Side-chain choices in a minibinder against a hemin receptor

The target is a hemin receptor from Alphaproteobacteria, or possibly one domain of it. The site comprised strands bearing several aromatic side chains, flanked by loops and helices that mixed hydrophobic and acidic residues.

Target sequence: MLNMYSEWRRQLPYLVHTNRELGLMLRGTKPLAYFSDFVGHEPDICIRYWRMFDRHVAEGRFIRRELIEACPGAPQLEYRMLFYTLPGSEWRVDAMLALLGESGAWSDDRERRFGELLGYESWQIDYWLTHGRSLADA

Starting binder, 86 residues: MLTKEELAKKLIEYIQWKGYHPGDNLEPLAAYILFKIMKELGLKISPEELEIYKKIAKEIVEIVLASLFKTSKELLEKVKEYFSKL

Computed backbone of the complex, before any changes:
């Protein structure tokens, strides 16, 4: 049912980090994984995936940070932003929070900074910005 | 409460406006955009409605991503096709 990700991912000349975050972080090639969802409404598969990261946090291989925000207009709901970093990359959490908190349109510059923080290579981001934005021009 | 069509239109606008690099997981992207819509519109959502909206948001995000190299007209047609199956 959930192979729709592979369809569009096959159009890219590189592998996206989606569903590969844990392995990439364990190999040391991805410095930050970012997840978010509404508290208490996370899919079971996401909860199980995050438990795998938490095991590595307990063993000192990853560092975990989270931020919980109230949902305006829905006082019974909370929104969780969840970060896992490699030791030495904690600054990326603060940088990501600052980036996500900026006002205004989500520009190519913000998209590039987002990809850089997540550990994508410059040429991958260049490709994405060049080809992934074709729908916006229509 | 937004209709499914109104929600889909807002999701498409935010995805096209925001631009996106494939994030770590598409579920966070869908949840993030839904959160932004709720925050901007003050949308009140029950827990049952949230699960429905999250499912729709994820499907719309997937349709948009599957259509990255296509026109906005083609994207809208795919979204309409999706809703015709519901």
């Amino acid at each position: 049912m959930l192979n729709m990700y592979s369809e569009w991912r096959r159009q890219l000349p590189y592998l996206v980090h989606t569903n590969r975050e844990l392995g990439l972080m364990l190999r040391g090639t991805k410095p930050l994984a970012y997840f978010s969802d509404f508290v208490g409404h996370e899919p079971d598969i996401c909860i199980r995936y995050w438990r795998m990261f938490d095991r590595h946090v307990a063993e000192g291989r990853f560092i975990r940070r989270e931020l919980i925000e109230a949902c305006p207009g829905a006082p019974q709901l909370e929104y969780r932003m969840l970060f896992y970093t490699l030791p030495g990359s904690e600054w990326r959490v603060d940088a990501m929070l600052a980036l996500l908190g900026e006002s205004g349109a989500w520009s190519d510059d913000r998209e590039r900074r987002f990809g850089e923080l997540l550990g994508y290579e410059s040429w991958q981001i260049d490709y994405w910005l060049t080809h992934g934005r074709s729908l916006a021009d229509a | 409460m937004l209709t499914k069509e109104e929600l889909a239109k807002k999701l498409i606008e935010y995805i096209q406006w925001k631009g996106y690099h494939p994030g770590d997981n598409l579920e966070p992207l869908a949840a993030y955009i839904l959160f932004k819509i709720m925050k901007e519109l003050g949308l009140k959502i029950s827990p049952e409605e949230l699960e429905i909206y999250k499912k729709i948001a994820k499907e719309i995000v997937e349709i948009v991503l599957a259509s990255l190299f296509k026109t906005s007209k083609e994207l809208l047609e795919k979204v309409k096709e999706y809703f015709s199956k519901l």

All structures and binding effects here were computed rather than measured, and may be mistaken. Mutations always refer to the binder, and each variant was compared with its parent sequence, the best design up to that point.

Once His21Phe, Glu27Ile, Phe35Ala and Glu51Asp were introduced, the predicted interaction weakened sharply. In the parent, binder His21 lay against target Glu111, Tyr120 and Trp128, and binder Phe35 against target Phe38, Cys71 and Tyr79. The variant could not be placed reliably. Removing the ring at position 35 plausibly uncovered a hydrophobic patch, though any of the four mutations could have contributed.

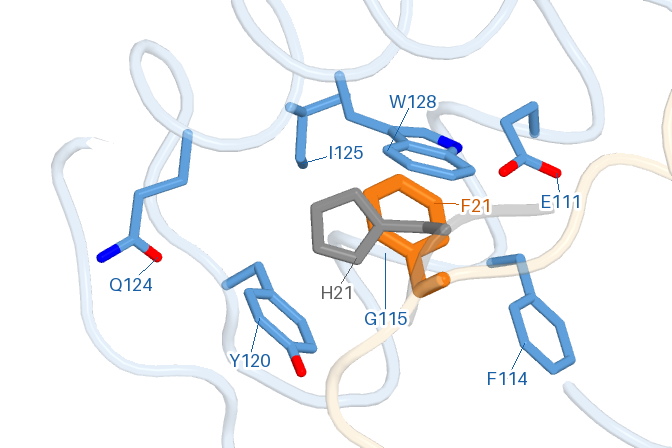
His21Phe near target Glu111, Tyr120 and Trp128, with the old side chain gray, the new one orange and target residues blue. Here and below, any dashes link polar atoms that lie close in one sampled model; the text follows the consensus of the predictions, so the two can differ.

Binding was evaluated for Glu27Tyr, Ala31Tyr, Pro47Tyr and Lys70Met, which together neither helped nor hurt in the prediction. Binder position 27 lost its contact with target Pro43, and position 31 kept target Asp37 but lost Phe38. The new binder Tyr47 rested on target His41, so gains and losses may have cancelled. The parent was kept.

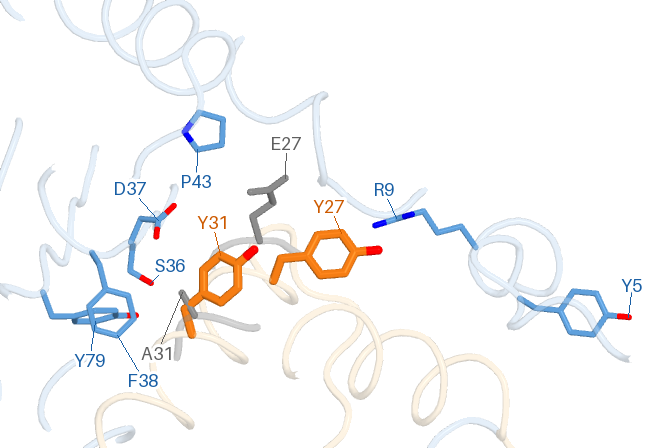
Ala31Tyr and Glu27Tyr with target Asp37, Phe38 and Pro43.

The modelled interaction of the Lys18Asp, Asp24Tyr, Glu27Val and Met38Glu variant lost much of its strength. Binder Lys18 had contacted target Trp106, binder Asp24 had formed a salt bridge with target Lys30, and binder Met38 had covered target Phe38 and Cys71. No dependable complex emerged, but putting a carboxylate on that last, nonpolar surface was one likely cost.

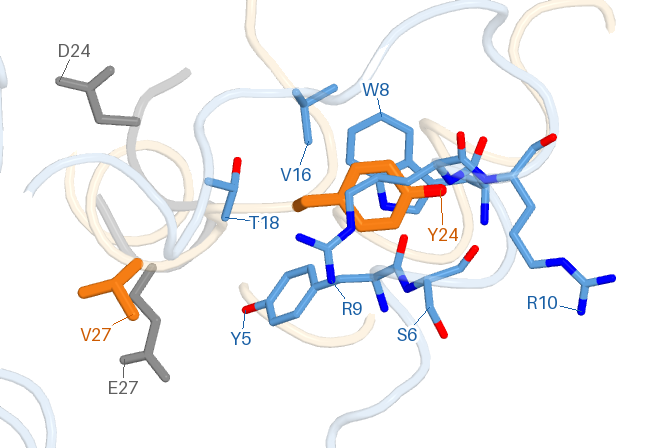
Asp24Tyr and Glu27Val laid onto the parent's pose, near target Tyr5, Arg9 and Thr18.

With Glu62Asp alone, the predicted interaction persisted essentially unaltered. Glu62, on the binder's third helix, had leaned on target Met4, whereas the shorter aspartate only grazed target Tyr5. That contact therefore seemed to matter little, and the mutation was not retained.

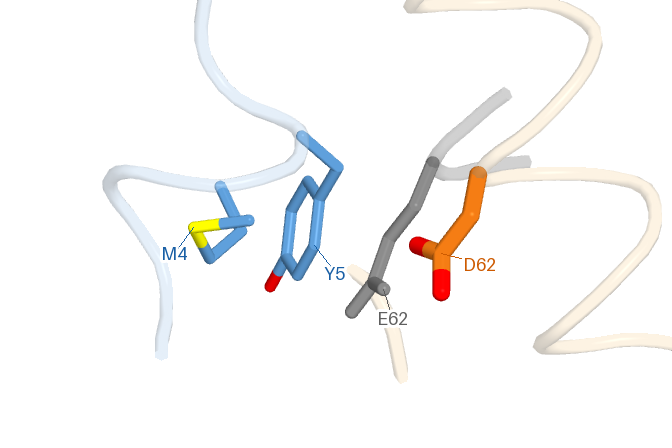
Glu62Asp beside target Met4 and Tyr5.

Pairing His21Ser with Lys54Glu hurt predicted binding badly. Binder Lys54 had made a salt bridge to target Asp37 and a hydrogen bond to the backbone of target His41. Reversing its charge would set two acids together, a reasonable suspect, although the variant's placement was uncertain and the effect of losing the histidine could not be separated.

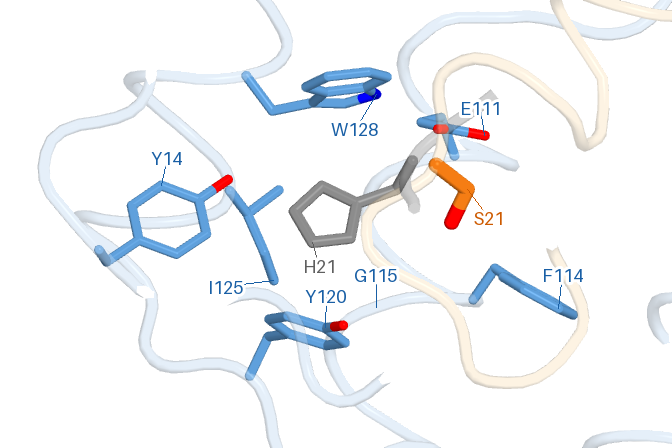
His21Ser among target Glu111, Phe114, Tyr120 and Trp128.

The Trp17Glu, Tyr32Met, Lys54Glu and Leu68Lys variant lost computed strength against the parent sequence and gave no trustworthy pose. Besides repeating the charge reversal, it put charges in place of binder Trp17, which had lain on target Gly104 and Ala105, and binder Leu68, which had met target Trp128 and Gly132. Lost hydrophobic packing may have added to the penalty.

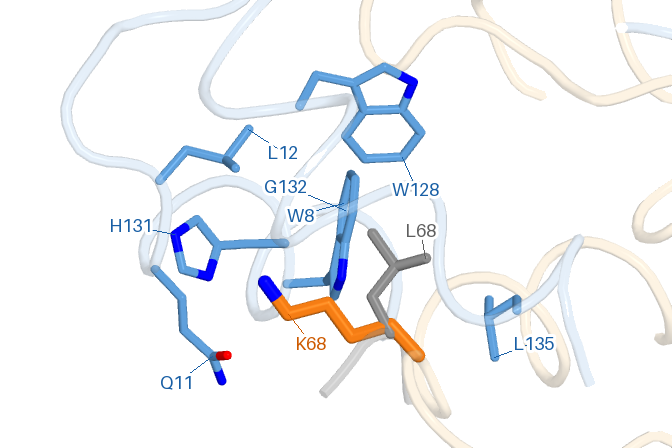
Leu68Lys near target Trp8, Trp128 and Gly132.

After Leu26Ser and Ser67Tyr were introduced, the predicted interaction stayed about the same. The original residues only brushed the target, and neither replacement held a steady contact, suggesting that both positions were peripheral. The starting design remained the parent.

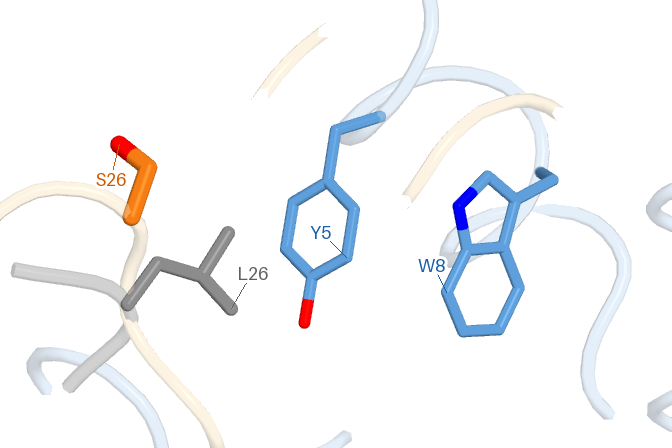
Leu26Ser with target Tyr5 and Trp8.

Binding was computed for Gly19Leu, Glu27Gln, Ile45Trp and Ser72Val, which hurt it severely. Binder Ser72 had hydrogen-bonded to the backbone of target Leu135, something a valine side chain cannot do. Binder Gly19 and Ile45 sat in loops skimming the target, where added bulk might clash or alter the loop's shape. Without a reliable pose, these explanations remained guesses.

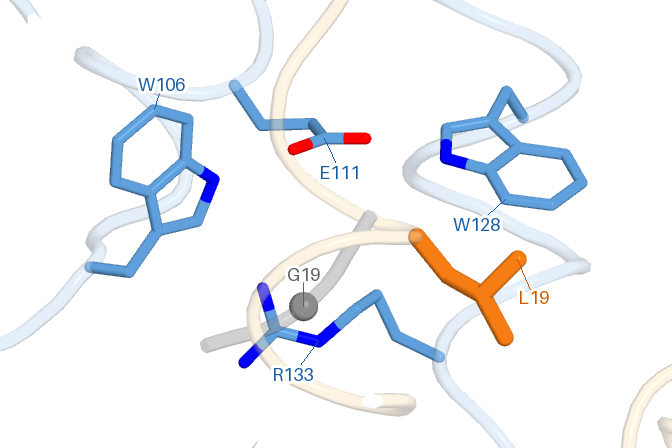
Gly19Leu laid onto the parent's pose, near target Trp106, Glu111 and Arg133.

The Leu50Tyr variant fell far below the parent sequence in predicted strength. Leu50, on the binder's third helix, had nestled among target Phe38, His41 and Leu77. This mutation alone left the binder without a convincing placement, probably because a space suited to leucine could not take a longer, rigid ring with a polar tip.

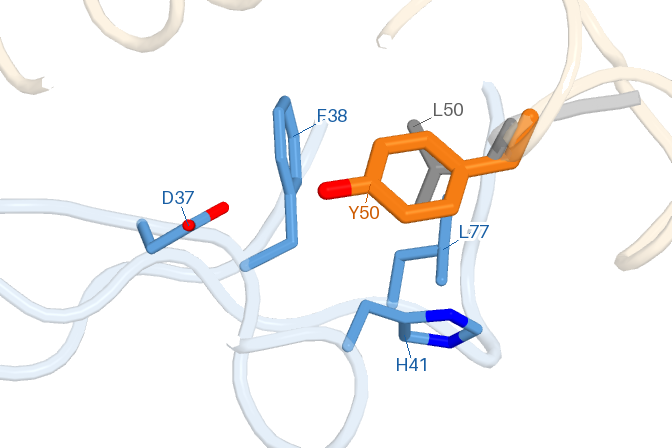
Leu50Tyr laid onto the parent's pose, among target Phe38, His41 and Leu77.

Once Lys18Met, Ala31Lys, Lys58Val and Phe69Asp were introduced, the modelled interaction weakened. Ala31, on the binder's second helix, had sat against target Asp37 and Phe38, and the binder loop residue Phe69 against target Gln11 and His131. Binder Lys18 had rested on target Trp106, while binder Lys58 had no lasting partner. Crowding at position 31 or loss of the ring at 69 might have been responsible, but the complex was too uncertain to tell.

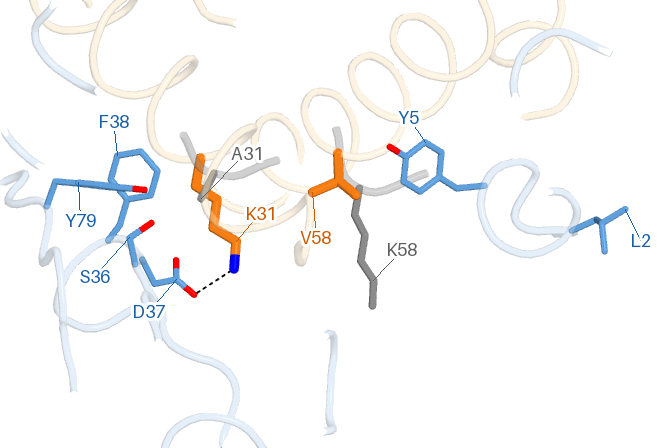
Ala31Lys and Lys58Val with target Tyr5, Asp37 and Phe38.

Binding was evaluated for Pro28Ser, which helped greatly in the prediction. Pro28, in the binder's second helix, had simply rested against target Phe35. Serine kept that contact and hydrogen-bonded to target Ser36 through both its backbone and its side chain. Proline has neither an amide hydrogen nor a hydroxyl, so serine probably satisfied polar groups on this target strand that proline could not. This variant became the parent sequence.

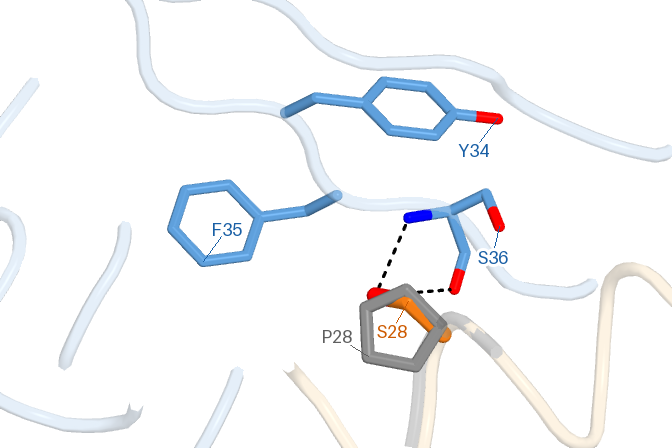
Pro28Ser beside target Tyr34, Phe35 and Ser36.

The Tyr20Leu, Asp24His, Glu51Gly and Ala66Met variant roughly kept the predicted strength of its parent. Binder position 20 gave up its packing against target Trp128 and Arg133, and position 51 its hydrogen bond to target His41. Binder His24 traded a backbone hydrogen bond to target Thr18 for contact with Tyr34 and Phe114, while binder Met66 reached target Met4. These exchanges apparently balanced, and none was carried forward.

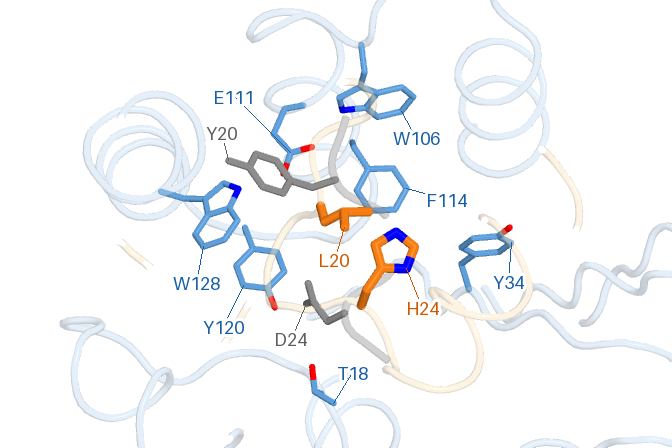
Asp24His and Tyr20Leu near target Tyr34, Phe114 and Trp128.

With Ser28His, Tyr32Glu, Lys54Glu and Leu68Lys in place, the computed interaction weakened. Binder His28 still hydrogen-bonded to target Ser36, so the more visible losses lay elsewhere. Binder Glu32 only skimmed target Tyr79, where the tyrosine had lain, binder Glu54 lost the salt bridge to target Asp37, and binder Lys68 kept target Trp8 but let go of Trp128. The cost may have been shared among them.

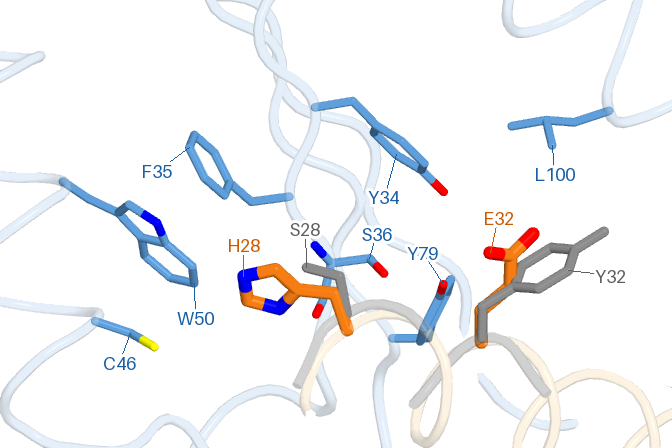
Ser28His and Tyr32Glu among target Phe35, Ser36, Trp50 and Tyr79.

Binding was modelled for Pro47Ala and Ala66Lys, which helped it. Both positions lay on the binder's third helix and made only glancing contact before and after, so their own contacts did not explain the gain. Elsewhere, the backbones of binder Pro22 and Ile45 gained hydrogen bonds to target Arg9 and Gln76, respectively, and binder Lys54 settled against target Phe38, though some other contacts disappeared. Removing the proline may have let the helix and its preceding loop adjust. Both mutations entered the parent sequence.

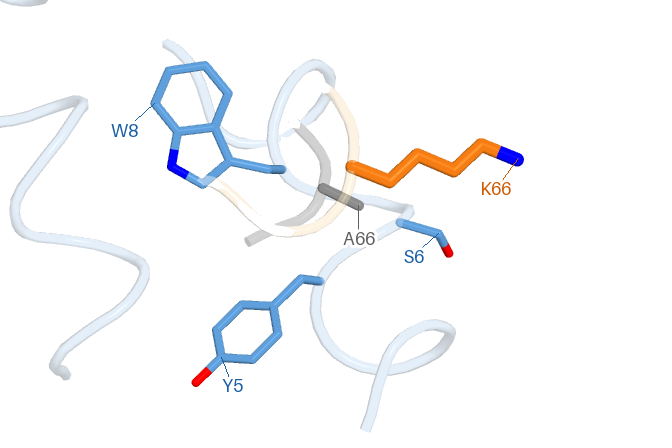
Ala66Lys near target Tyr5, Ser6 and Trp8.

The Phe35Arg and Leu68Glu variant lost a great deal of predicted strength. Binder Arg35 formed a salt bridge with target Glu69 and still touched Tyr79, but no longer covered target Phe38 or Cys71. Binder Glu68 came away from target Trp8 and Trp128, and binder Met38 also lost target Cys71. An added ion pair seemed a poor exchange for nonpolar packing at two patches, although the two mutations could not be weighed separately.

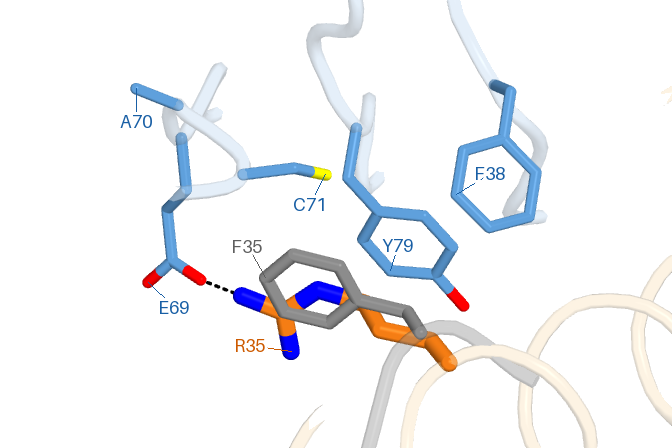
Phe35Arg among target Phe38, Glu69, Cys71 and Tyr79.

Once His21Ser, Glu51Lys, Ser67Glu and Phe83Leu were introduced, the predicted interaction strengthened. The binder shifted on the target, and its loop position 21 left target Tyr120 and Trp128 to hydrogen-bond with Glu111 and touch Phe114, while binder Pro22 took up the contact with Tyr120. Binder Lys51 lay against target His41 instead of hydrogen-bonding to it, and positions 67 and 83 stayed off the interface. A small hydroxyl may have suited the nearby acid, but His21Ser had also appeared in a much poorer variant alongside Lys54Glu, so it could not take the credit alone. All four mutations were carried forward.

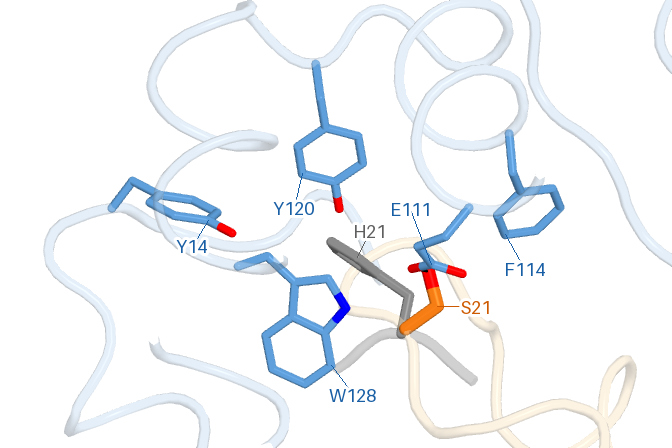
His21Ser with target Glu111, Phe114, Tyr120 and Trp128.

Binding was computed for Leu26Val and Lys54Gln, which made little difference to it. Binder position 26 remained marginal. Binder Gln54 replaced the salt bridge to target Asp37 with a hydrogen bond and stayed against target Phe38, though the bond to the backbone of target His41 was lost. A neutral hydrogen-bond donor thus appeared able to stand in for the positive charge. The parent sequence was kept.

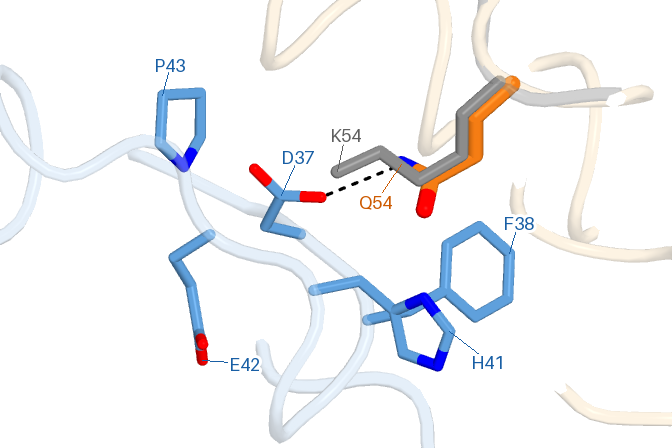
Lys54Gln beside target Asp37, Phe38 and His41.

The Ser28His and Lys54Glu variant was predicted to interact far more weakly than its parent. Binder His28 preserved the hydrogen bonds to target Ser36 and added contacts with target Trp50 and Asp37. Binder Glu54 still met target Phe38 and His41 but had no salt bridge to Asp37. Every variant carrying Lys54Glu had fared worse than its parent, which pointed to repulsion between the acids, although that mutation was never tried alone and the bulkier histidine may have contributed.

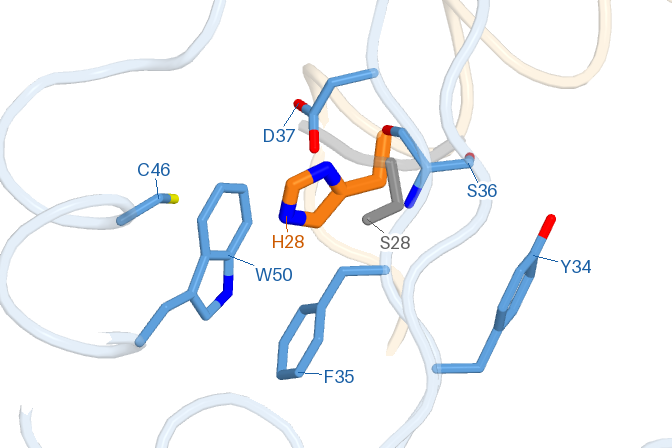
Ser28His near target Phe35, Ser36, Asp37 and Trp50.

The best design overall carried His21Ser, Pro28Ser, Pro47Ala, Glu51Lys, Ala66Lys, Ser67Glu and Phe83Leu. It ranked far above the start in predicted binding, and its interface was modelled with confidence.

Final binder sequence: MLTKEELAKKLIEYIQWKGYSPGDNLESLAAYILFKIMKELGLKISAEELKIYKKIAKEIVEIVLKELFKTSKELLEKVKEYLSKL

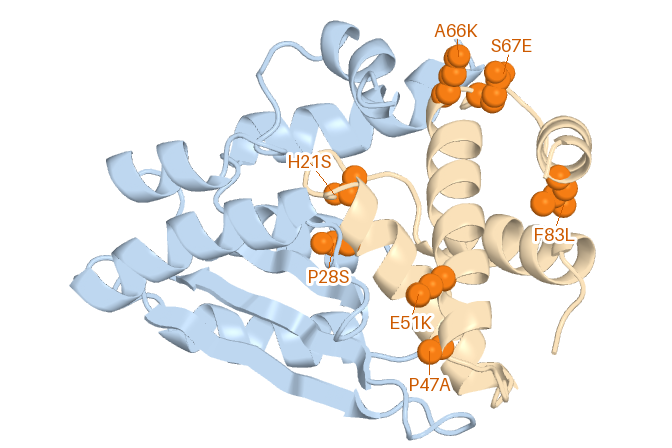
The whole final complex, with the target pale blue, the binder pale orange and side chains that differ from the start as orange spheres.

Taken together, the predictions favored a binder that met the target's strand around Ser36 and Asp37 with polar partners and covered the neighboring Phe38 with nonpolar ones. The clearest preferences, each isolated by a single mutation, were serine over proline at binder position 28 and leucine over tyrosine at position 50. Grouped mutations suggested keeping binder Phe35 and Met38 over target Phe38 and Cys71, a hydrophobic residue at position 68 near target Trp8, and lysine or glutamine at position 54 facing target Asp37. Serine at position 21 and alanine at 47 belonged to favored combinations, while positions 26, 62 and 67 tolerated the changes tried. The predictions argued against an acid at position 54, extra bulk at 50, and charged or much smaller replacements for the binder residues covering the target's hydrophobic patches, even where a new salt bridge formed.